# Sequence variants of a minibinder against V-type ATP synthase subunit F

The binder covers a surface of V-type ATP synthase subunit F from Bacilli that runs from a helix near the target's N-terminus, across several β-strands and adjoining loops, to a helix near its C-terminus. The binder is a 74-residue miniprotein that lays two helices over this surface. All changes in binding described here are estimated from computed structures, and none has been tested by experiment.

Target sequence: MRNKIGVVGDKDSVLAFKMLGFSVFFASEAKETRRLIDSLADKDYGVIYLTEQLAELVPETIRRYDARMKPAIILIPNHAGSRGIGKKRVQENVEKAVGQNIL

Starting binder sequence: RHLGLSPKTLKKVLKYMREWAKLFQDNAATLKKGVEEDEKRGKQGDKDYKTLKRLFDYHDKTAKITVKEIKANE

Co-folded model of the target and the binder:
């Protein structure tokens, strides 16, 4: 029970995460998404999985938590498939830390 | 509500979960390469290294949990 894991996205994409025991929260637009992420951060969630489509609506919210140790915001595809945004974010983090393109 | 899924709906959910597991596994492998490279260079004290290590842990753990749940429902 050390770290709470939340999942934020549209219902069709994230409902299955309940099978994994994660706390699941639905949002469909920017204001709801921002409120949910900020609320989960206040509740000391360690990780928030966020669908890529919602992440595109709240770049300022994501940036707010980039400097913090938690929550870690990790992007996931929605039910329509990956947009590559989460993969690109991972690649960028690696390149930043290593100081060169090793991928 | 959908936790009591019909066999047809459960099959669709499992297919989607397999796609998630692949994504988390692939991202974990990418992050691991960066973590290992920084460790070779002695960068363990860097903020960016600590970020990679944390992200690797979450992706790796989530991939393993997802695979375990898939197998439990196959």
């Amino acid at each position: 029970m050390r770290n709470k894991i939340g999942v934020v996205g549209d219902k069709d994409s994230v409902l299955a995460f309940k099978m994994l025991g994660f706390s699941v929260f639905f949002a469909s637009e920017a204001k709801e998404t921002r409120r949910l992420i900020d609320s989960l951060a206040d509740k000391d969630y360690g990780v928030i999985y966020l669908t890529e489509q919602l992440a595109e609506l709240v770049p300022e919210t994501i940036r707010r938590y980039d400097a913090r140790m938690k929550p870690a915001i990790i992007l996931i595809p929605n039910h329509a498939g990956s947009r590559g945004i989460g993969k690109k974010r991972v690649q960028e983090n690696v390149e930043k830390a290593v100081g060169q393109n090793i991928l | 509500r959908h936790l009591g899924l019909s066999p047809k709906t459960l099959k669709k959910v499992l297919k989607y979960m397999r796609e998630w597991a692949k994504l988390f596994q692939d991202n974990a492998a990418t992050l691991k390469k960066g973590v290992e490279e920084d460790e070779k260079r002695g960068k363990q004290g860097d903020k960016d290294y600590k970020t990679l290590k944390r992200l690797f842990d979450y992706h790796d753990k989530t991939a393993k949990i997802t695979v375990k749940e898939i197998k439990a429902n196959e």

Each candidate is compared with the parent sequence, meaning the best design up to that point, beginning with the starting binder. Mutations always refer to the binder, and target residues are identified as such.

## 1. T62K

T62K is expected to hurt binding severely. In the parent sequence, T62 on helix 2 rests against target F22 and Y49 and forms a hydrogen bond with the tyrosine. With lysine there, the binder cannot be placed reliably on the target. A long, charged side chain probably fits poorly into this aromatic site, and T62 is retained.

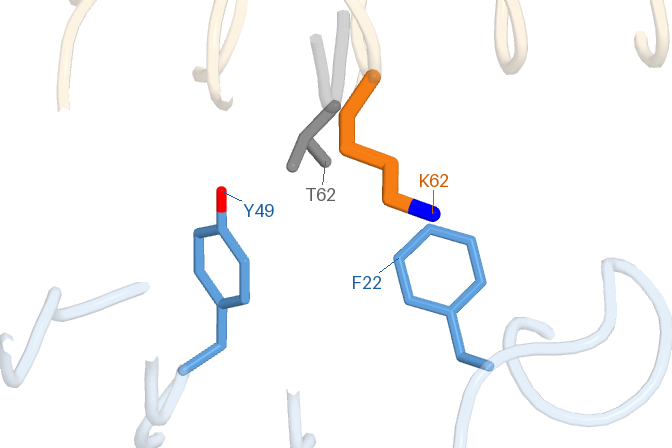
T62K beside target F22 and Y49, with the old side chain in gray, the new one in orange and target residues in blue. In every panel, a dashed line is a polar contact in that particular model; the description keeps to bonds found in a majority of the models.

## 2. N27H + E37D + D38S

N27H + E37D + D38S is expected to leave binding about the same. All three positions lie on helix 1 and face the target's C-terminal region. H27 keeps the contact with target V90 and adds target G86 and K87. The shorter D37 still reaches target V98 but loses target I102, while S38 exchanges packing against target A97 and V98 for a hydrogen bond to the A97 backbone.

Nearby, binder R41 and K43 lose their hydrogen bonds to the target V98 backbone, although R41 now leans on that residue, and binder T30 separates from target L103. These gains and losses may cancel. The parent sequence is unchanged.

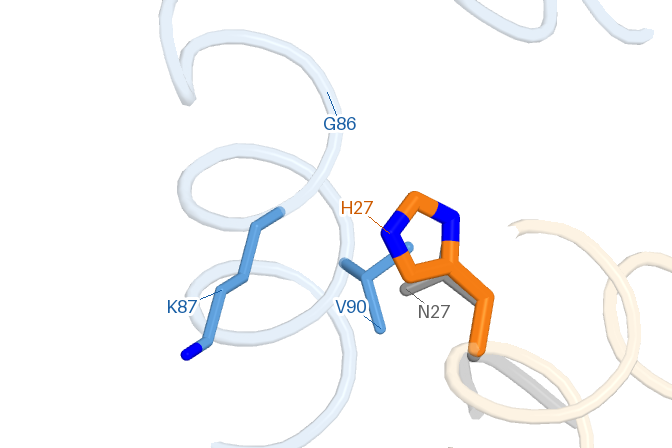
N27H with target G86, K87 and V90.

## 3. H2F

H2F is expected neither to help nor to hurt appreciably. H2, in the binder's N-terminal loop, has no consistent partner, whereas phenylalanine settles against target M19. Binder L3 and M17 both lose contact with that methionine, which suggests that the ring replaces existing packing without adding to it. The mutation is not carried forward.

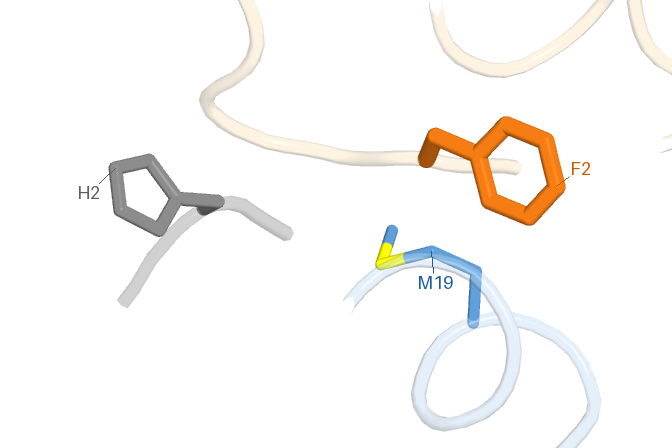
H2F near target M19, with the parent binder superimposed on the candidate's pose.

## 4. M17S

The M17S candidate is expected to be a much weaker binder. M17 extends from helix 1 to target M19 and L20, a nonpolar patch on the target's N-terminal helix, and the serine variant has no dependable binding pose. Serine is probably too short and polar to cover this patch, so methionine stays.

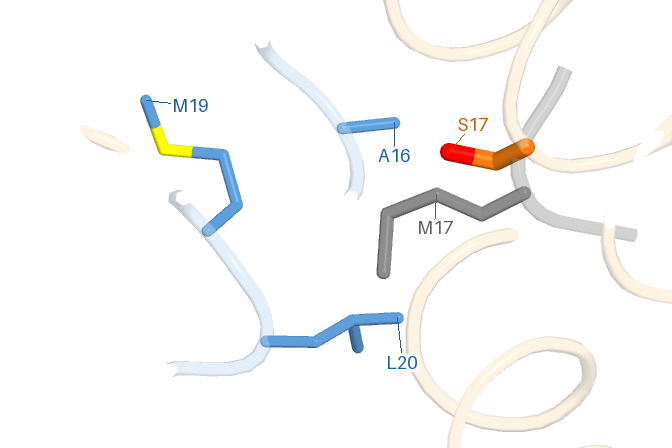
M17S with target A16, M19 and L20.

## 5. W20L

W20L is expected to help substantially. On helix 1, W20 contacts target A16, F17 and P77. Leucine gives up the alanine but keeps the other two. New contacts also appear toward the binder's N-terminus, where L5 and V13 meet target L15 and L10 meets target M19.

A plausible explanation is that the smaller side chain preserves the local hydrophobic packing while letting this end of the binder sit closer to the target. The W20L candidate becomes the parent sequence.

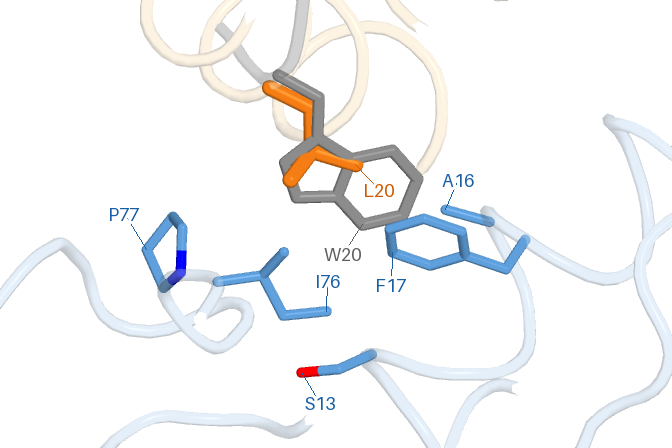
W20L among target S13, A16, F17, I76 and P77.

## 6. Y16S

With Y16S, the design is expected to be a far weaker binder. The tyrosine on helix 1 lies against target S13, A16, P77, N78 and H79 and forms a hydrogen bond to the P77 backbone, bridging a helix and a loop. Serine only grazes target A16.

Binder L3, L5 and L10 also lose their contacts with target K18, L15 and M19, respectively. The ring therefore appears to help seat the binder's N-terminal end as well as filling its own site. Y16 is kept.

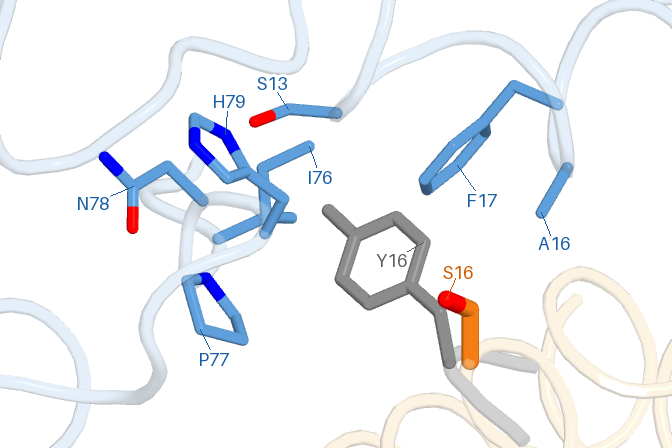
Y16S with target S13, A16, P77, N78 and H79.

## 7. R1H + Y16E + T66Q

Together, R1H + Y16E + T66Q are expected to hurt greatly. In the parent sequence, the terminal R1 only brushes target K18, M19 and G21, Y16 makes the bridge described above, and T66 on helix 2 touches target L20. The candidate yields no reliable complex. Loss of the tyrosine ring is a likely contributor, given the Y16S result, but the three effects cannot be separated. None of the mutations is kept.

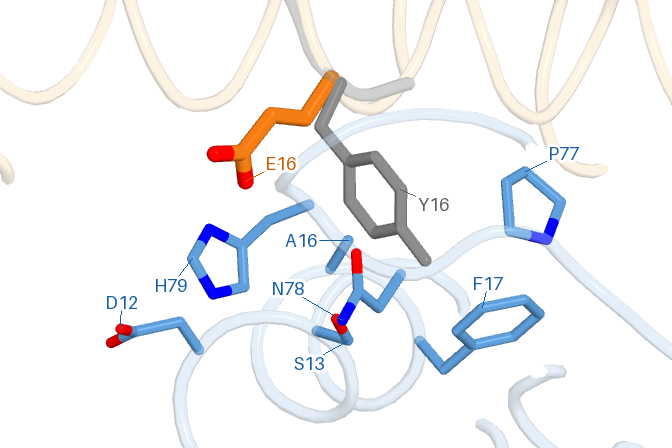
Y16E near target D12, S13, A16, P77, N78 and H79, with the candidate superimposed on the parent's pose.

## 8. L52A

L52A is expected to make a much weaker binder. From helix 2, L52 fits against N93, V94 and A97 on the target's C-terminal helix, while alanine makes only a marginal contact with target A97. Binder L31 picks up target V94, but binder L3, T30 and E37 lose target K18, L103 and I102, respectively. The bulk of leucine seems necessary to fill the space against this helix, and L52 remains.

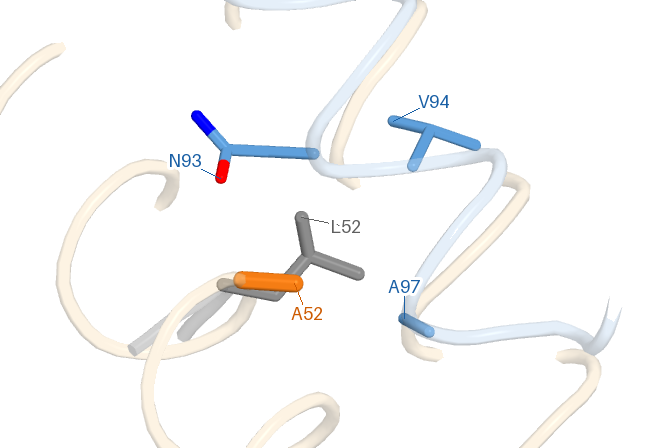
L52A facing target N93, V94 and A97.

## 9. F24Y

F24Y is expected to hurt binding badly. F24 on helix 1 sits among target F17, Y49 and I76, where the target's N-terminal helix meets its strands. Tyrosine adds only a hydroxyl group, yet the binder's placement becomes uncertain. The site may offer that group neither room nor a suitably placed hydrogen-bond partner. The parent sequence keeps phenylalanine.

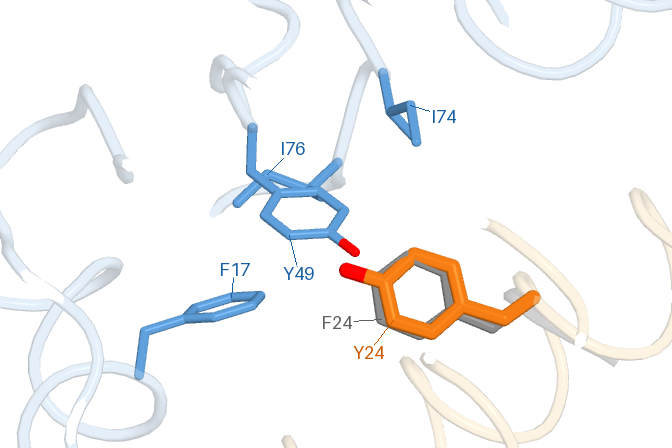
F24Y among target F17, Y49, I74 and I76.

## 10. T30I + T51E + H59F

The candidate carrying T30I + T51E + H59F is expected to be a far weaker binder. In the parent sequence, T30 on helix 1 contacts target V90 and L103. On helix 2, T51 lightly touches target M69 and H59 rests on target I74.

No well-defined pose emerges for the candidate, so its contacts cannot show which mutation is responsible. Crowding at binder position 30 or 59 and the new charge at position 51 are all possible causes. The set is dropped.

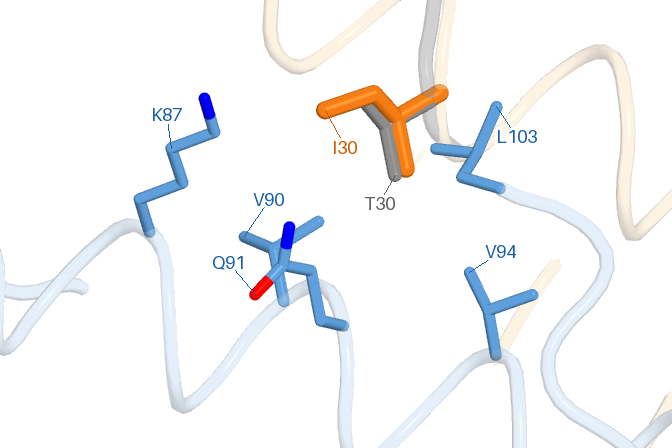
T30I with target K87, V90, Q91, V94 and L103.

## 11. E37I

E37I is expected to make little difference to binding. Glutamate and isoleucine at this helix 1 position both contact target V98 and I102, while binder K43 loses its hydrogen bond to the target V98 backbone. The nonpolar stem of glutamate may already supply much of the packing that isoleucine offers. E37 stays in the parent sequence.

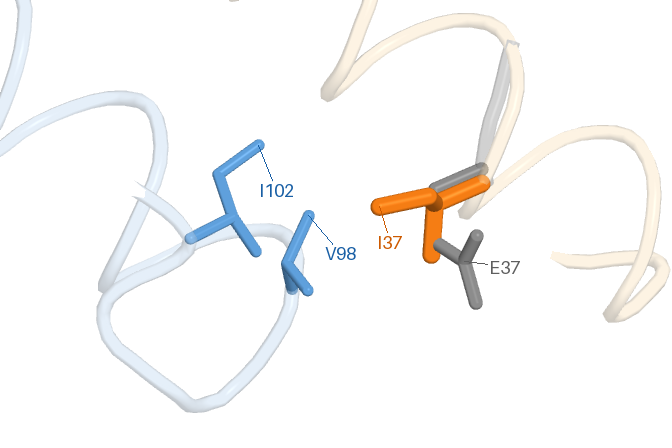
E37I beside target V98 and I102.

## 12. R1H + Y58R + N73D

R1H + Y58R + N73D is expected to hurt by a wide margin. Y58 on helix 2 lies across target V47 and I74 and has a hydrogen bond with target N3 and a backbone hydrogen bond with target Y49. Arginine retains only the contact with target V47.

The other positions are peripheral: H1 loses the faint contacts of R1, and D73, like N73, just skims target M19. Binder L3 and L10 also part from target K18 and M19. The contacts point to Y58R as the likeliest cause, although no candidate isolates it. The parent sequence stands.

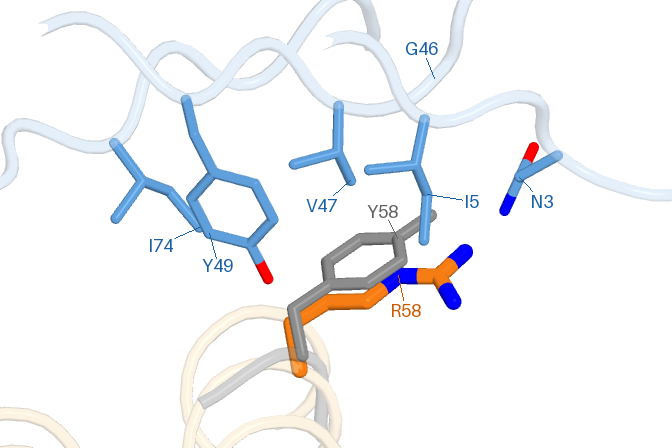
Y58R with target N3, I5, V47, Y49 and I74.

## 13. L55M

A much weaker binder is expected from L55M. L55 on helix 2 spans strand residue I74 and helix residue N93 of the target. Methionine keeps target N93 but trades target I74 for V90. New contacts from binder K50 to target M69 and from binder Y58 to target I5 apparently do not compensate. The branched shape of leucine may suit the gap between strand and helix better than a flexible, unbranched chain. The mutation is not adopted.

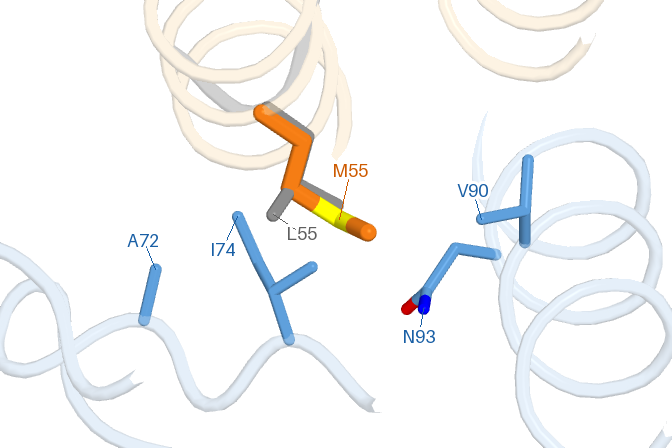
L55M with target A72, I74, V90 and N93.

## 14. L55F

L55F is expected to hurt binding sharply. Phenylalanine contacts target A72 and loses both of leucine's partners, target I74 and N93. Both replacements at this position are hydrophobic and both lose target I74, which suggests that the site requires a particular shape as well as nonpolar character. L55 is retained.

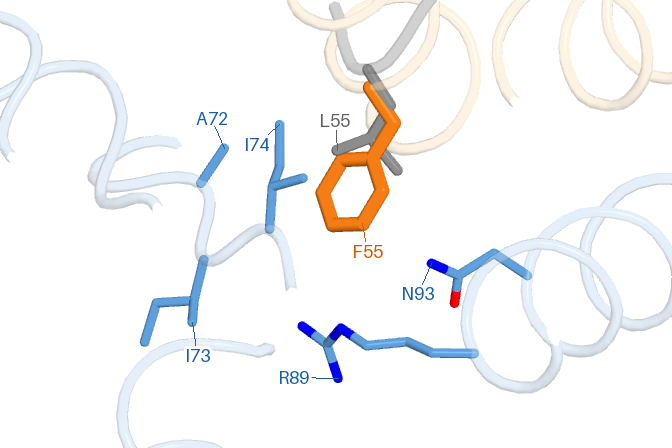
L55F with target A72, I73, I74, R89 and N93.

## 15. K33D

The K33D candidate is expected to be a weaker binder. K33 on helix 1 makes only glancing contact with I102 and L103 at the target's C-terminus. Aspartate keeps a faint contact with target I102 alone, and binder E37 loses its packing against that residue. A short, negative side chain one turn from E37 may disturb this edge of the interface, though such light contacts explain the result only in part. Lysine stays.

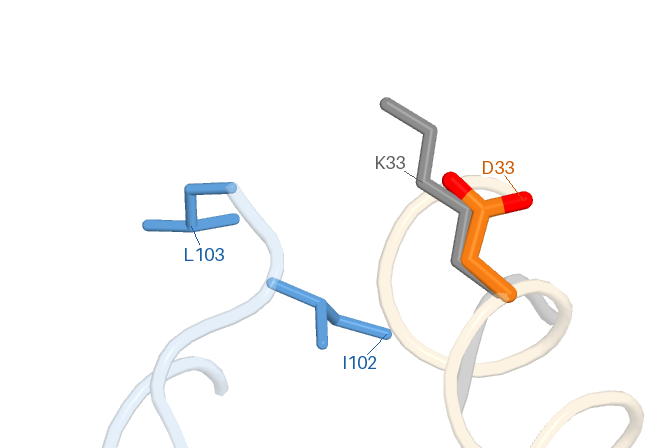
K33D near target I102 and L103.

## 16. L23F

With L23F, the design is expected to be a much stronger binder. L23 on helix 1 contacts only target P77. Phenylalanine keeps that contact and extends to target I76 and G86, while binder Y58 gains target I5.

Aromatic rings pack well against proline and against the backbone that glycine leaves exposed, so the larger side chain probably covers surface that leucine cannot reach. This candidate, carrying W20L + L23F, becomes the parent sequence.

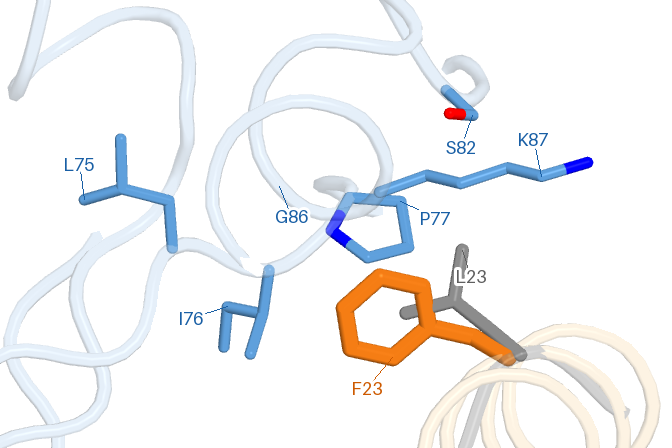
L23F with target I76, P77, G86 and neighboring residues.

## 17. R1N + D38L + R54F

R1N + D38L + R54F is expected to help. N1 lightly touches target M19, whereas R1 has no stable contact in the current parent sequence. On helix 1, L38 keeps the contact of D38 with target V98 and adds target A97. On helix 2, F54 replaces arginine's hydrogen bonds to the backbone of target G46 and M69 with packing against target V47 and A72.

Elsewhere, binder H2 gains a hydrogen bond to the target M19 backbone, and binder T30 and K33 gain target Q91 and L103, respectively. Binder D48 loses its packing and salt bridge with target K96, and binder K43 loses its hydrogen bond to the target V98 backbone. Matching nonpolar side chains to nonpolar surface plausibly outweighs these losses, but no single mutation can be credited. All three are carried forward.

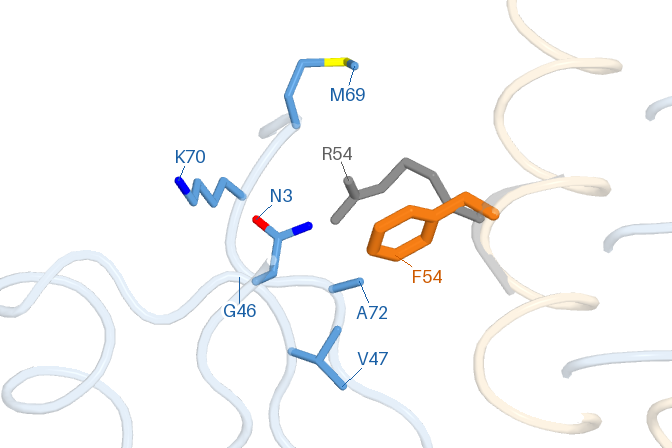
R54F with target G46, V47, M69 and A72.

## The best-ranked design and the target's preferences

The best design of the series carries R1N + W20L + L23F + D38L + R54F. Its interface is modeled with confidence, and it is expected to be a much stronger binder than the starting sequence.

Final binder sequence: NHLGLSPKTLKKVLKYMRELAKFFQDNAATLKKGVEELEKRGKQGDKDYKTLKFLFDYHDKTAKITVKEIKANE

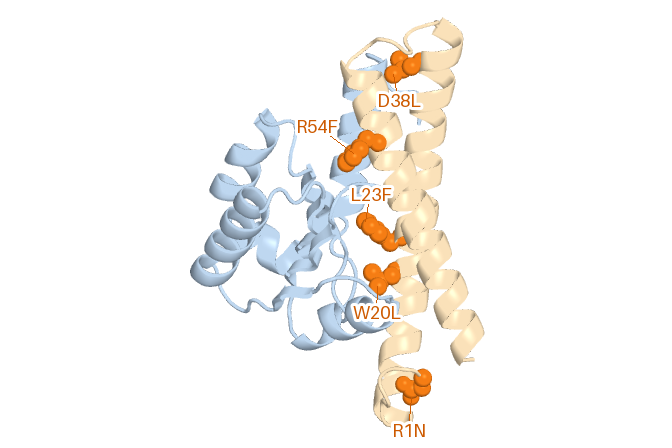
The final complex, with the target in pale blue, the binder in pale orange and side chains that differ from the start as orange spheres.

The predictions favor a largely hydrophobic binder face with side chains sized to each site. On helix 1, they favor tyrosine at position 16 to pack against and hydrogen-bond to the loop at target P77, and a long nonpolar residue at 17 to cover target M19 and L20. Leucine is preferred to tryptophan at 20, while phenylalanine is preferred to leucine at 23 and to tyrosine at 24. Together these three cover target F17, I76 and P77.

On helix 2, the predictions favor leucine at 52 against the target's C-terminal helix, leucine at 55 against target I74, and a small hydrogen-bonding threonine at 62 beside target Y49. Tyrosine at 58 and nonpolar residues at 54 and, on helix 1, at 38 also appear favorable, although that evidence comes only from combined mutations. Binder positions 2 and 37 tolerate the replacements tried, with no expected gain.

The changes to avoid, on these predictions, are shortening the side chains at binder positions 16, 17 and 52, adding a hydroxyl at 24, and replacing the leucine at 55 with methionine or phenylalanine. Lysine at 62 and aspartate at 33 are also disfavored, as, less certainly, are charged residues at 16 and 58.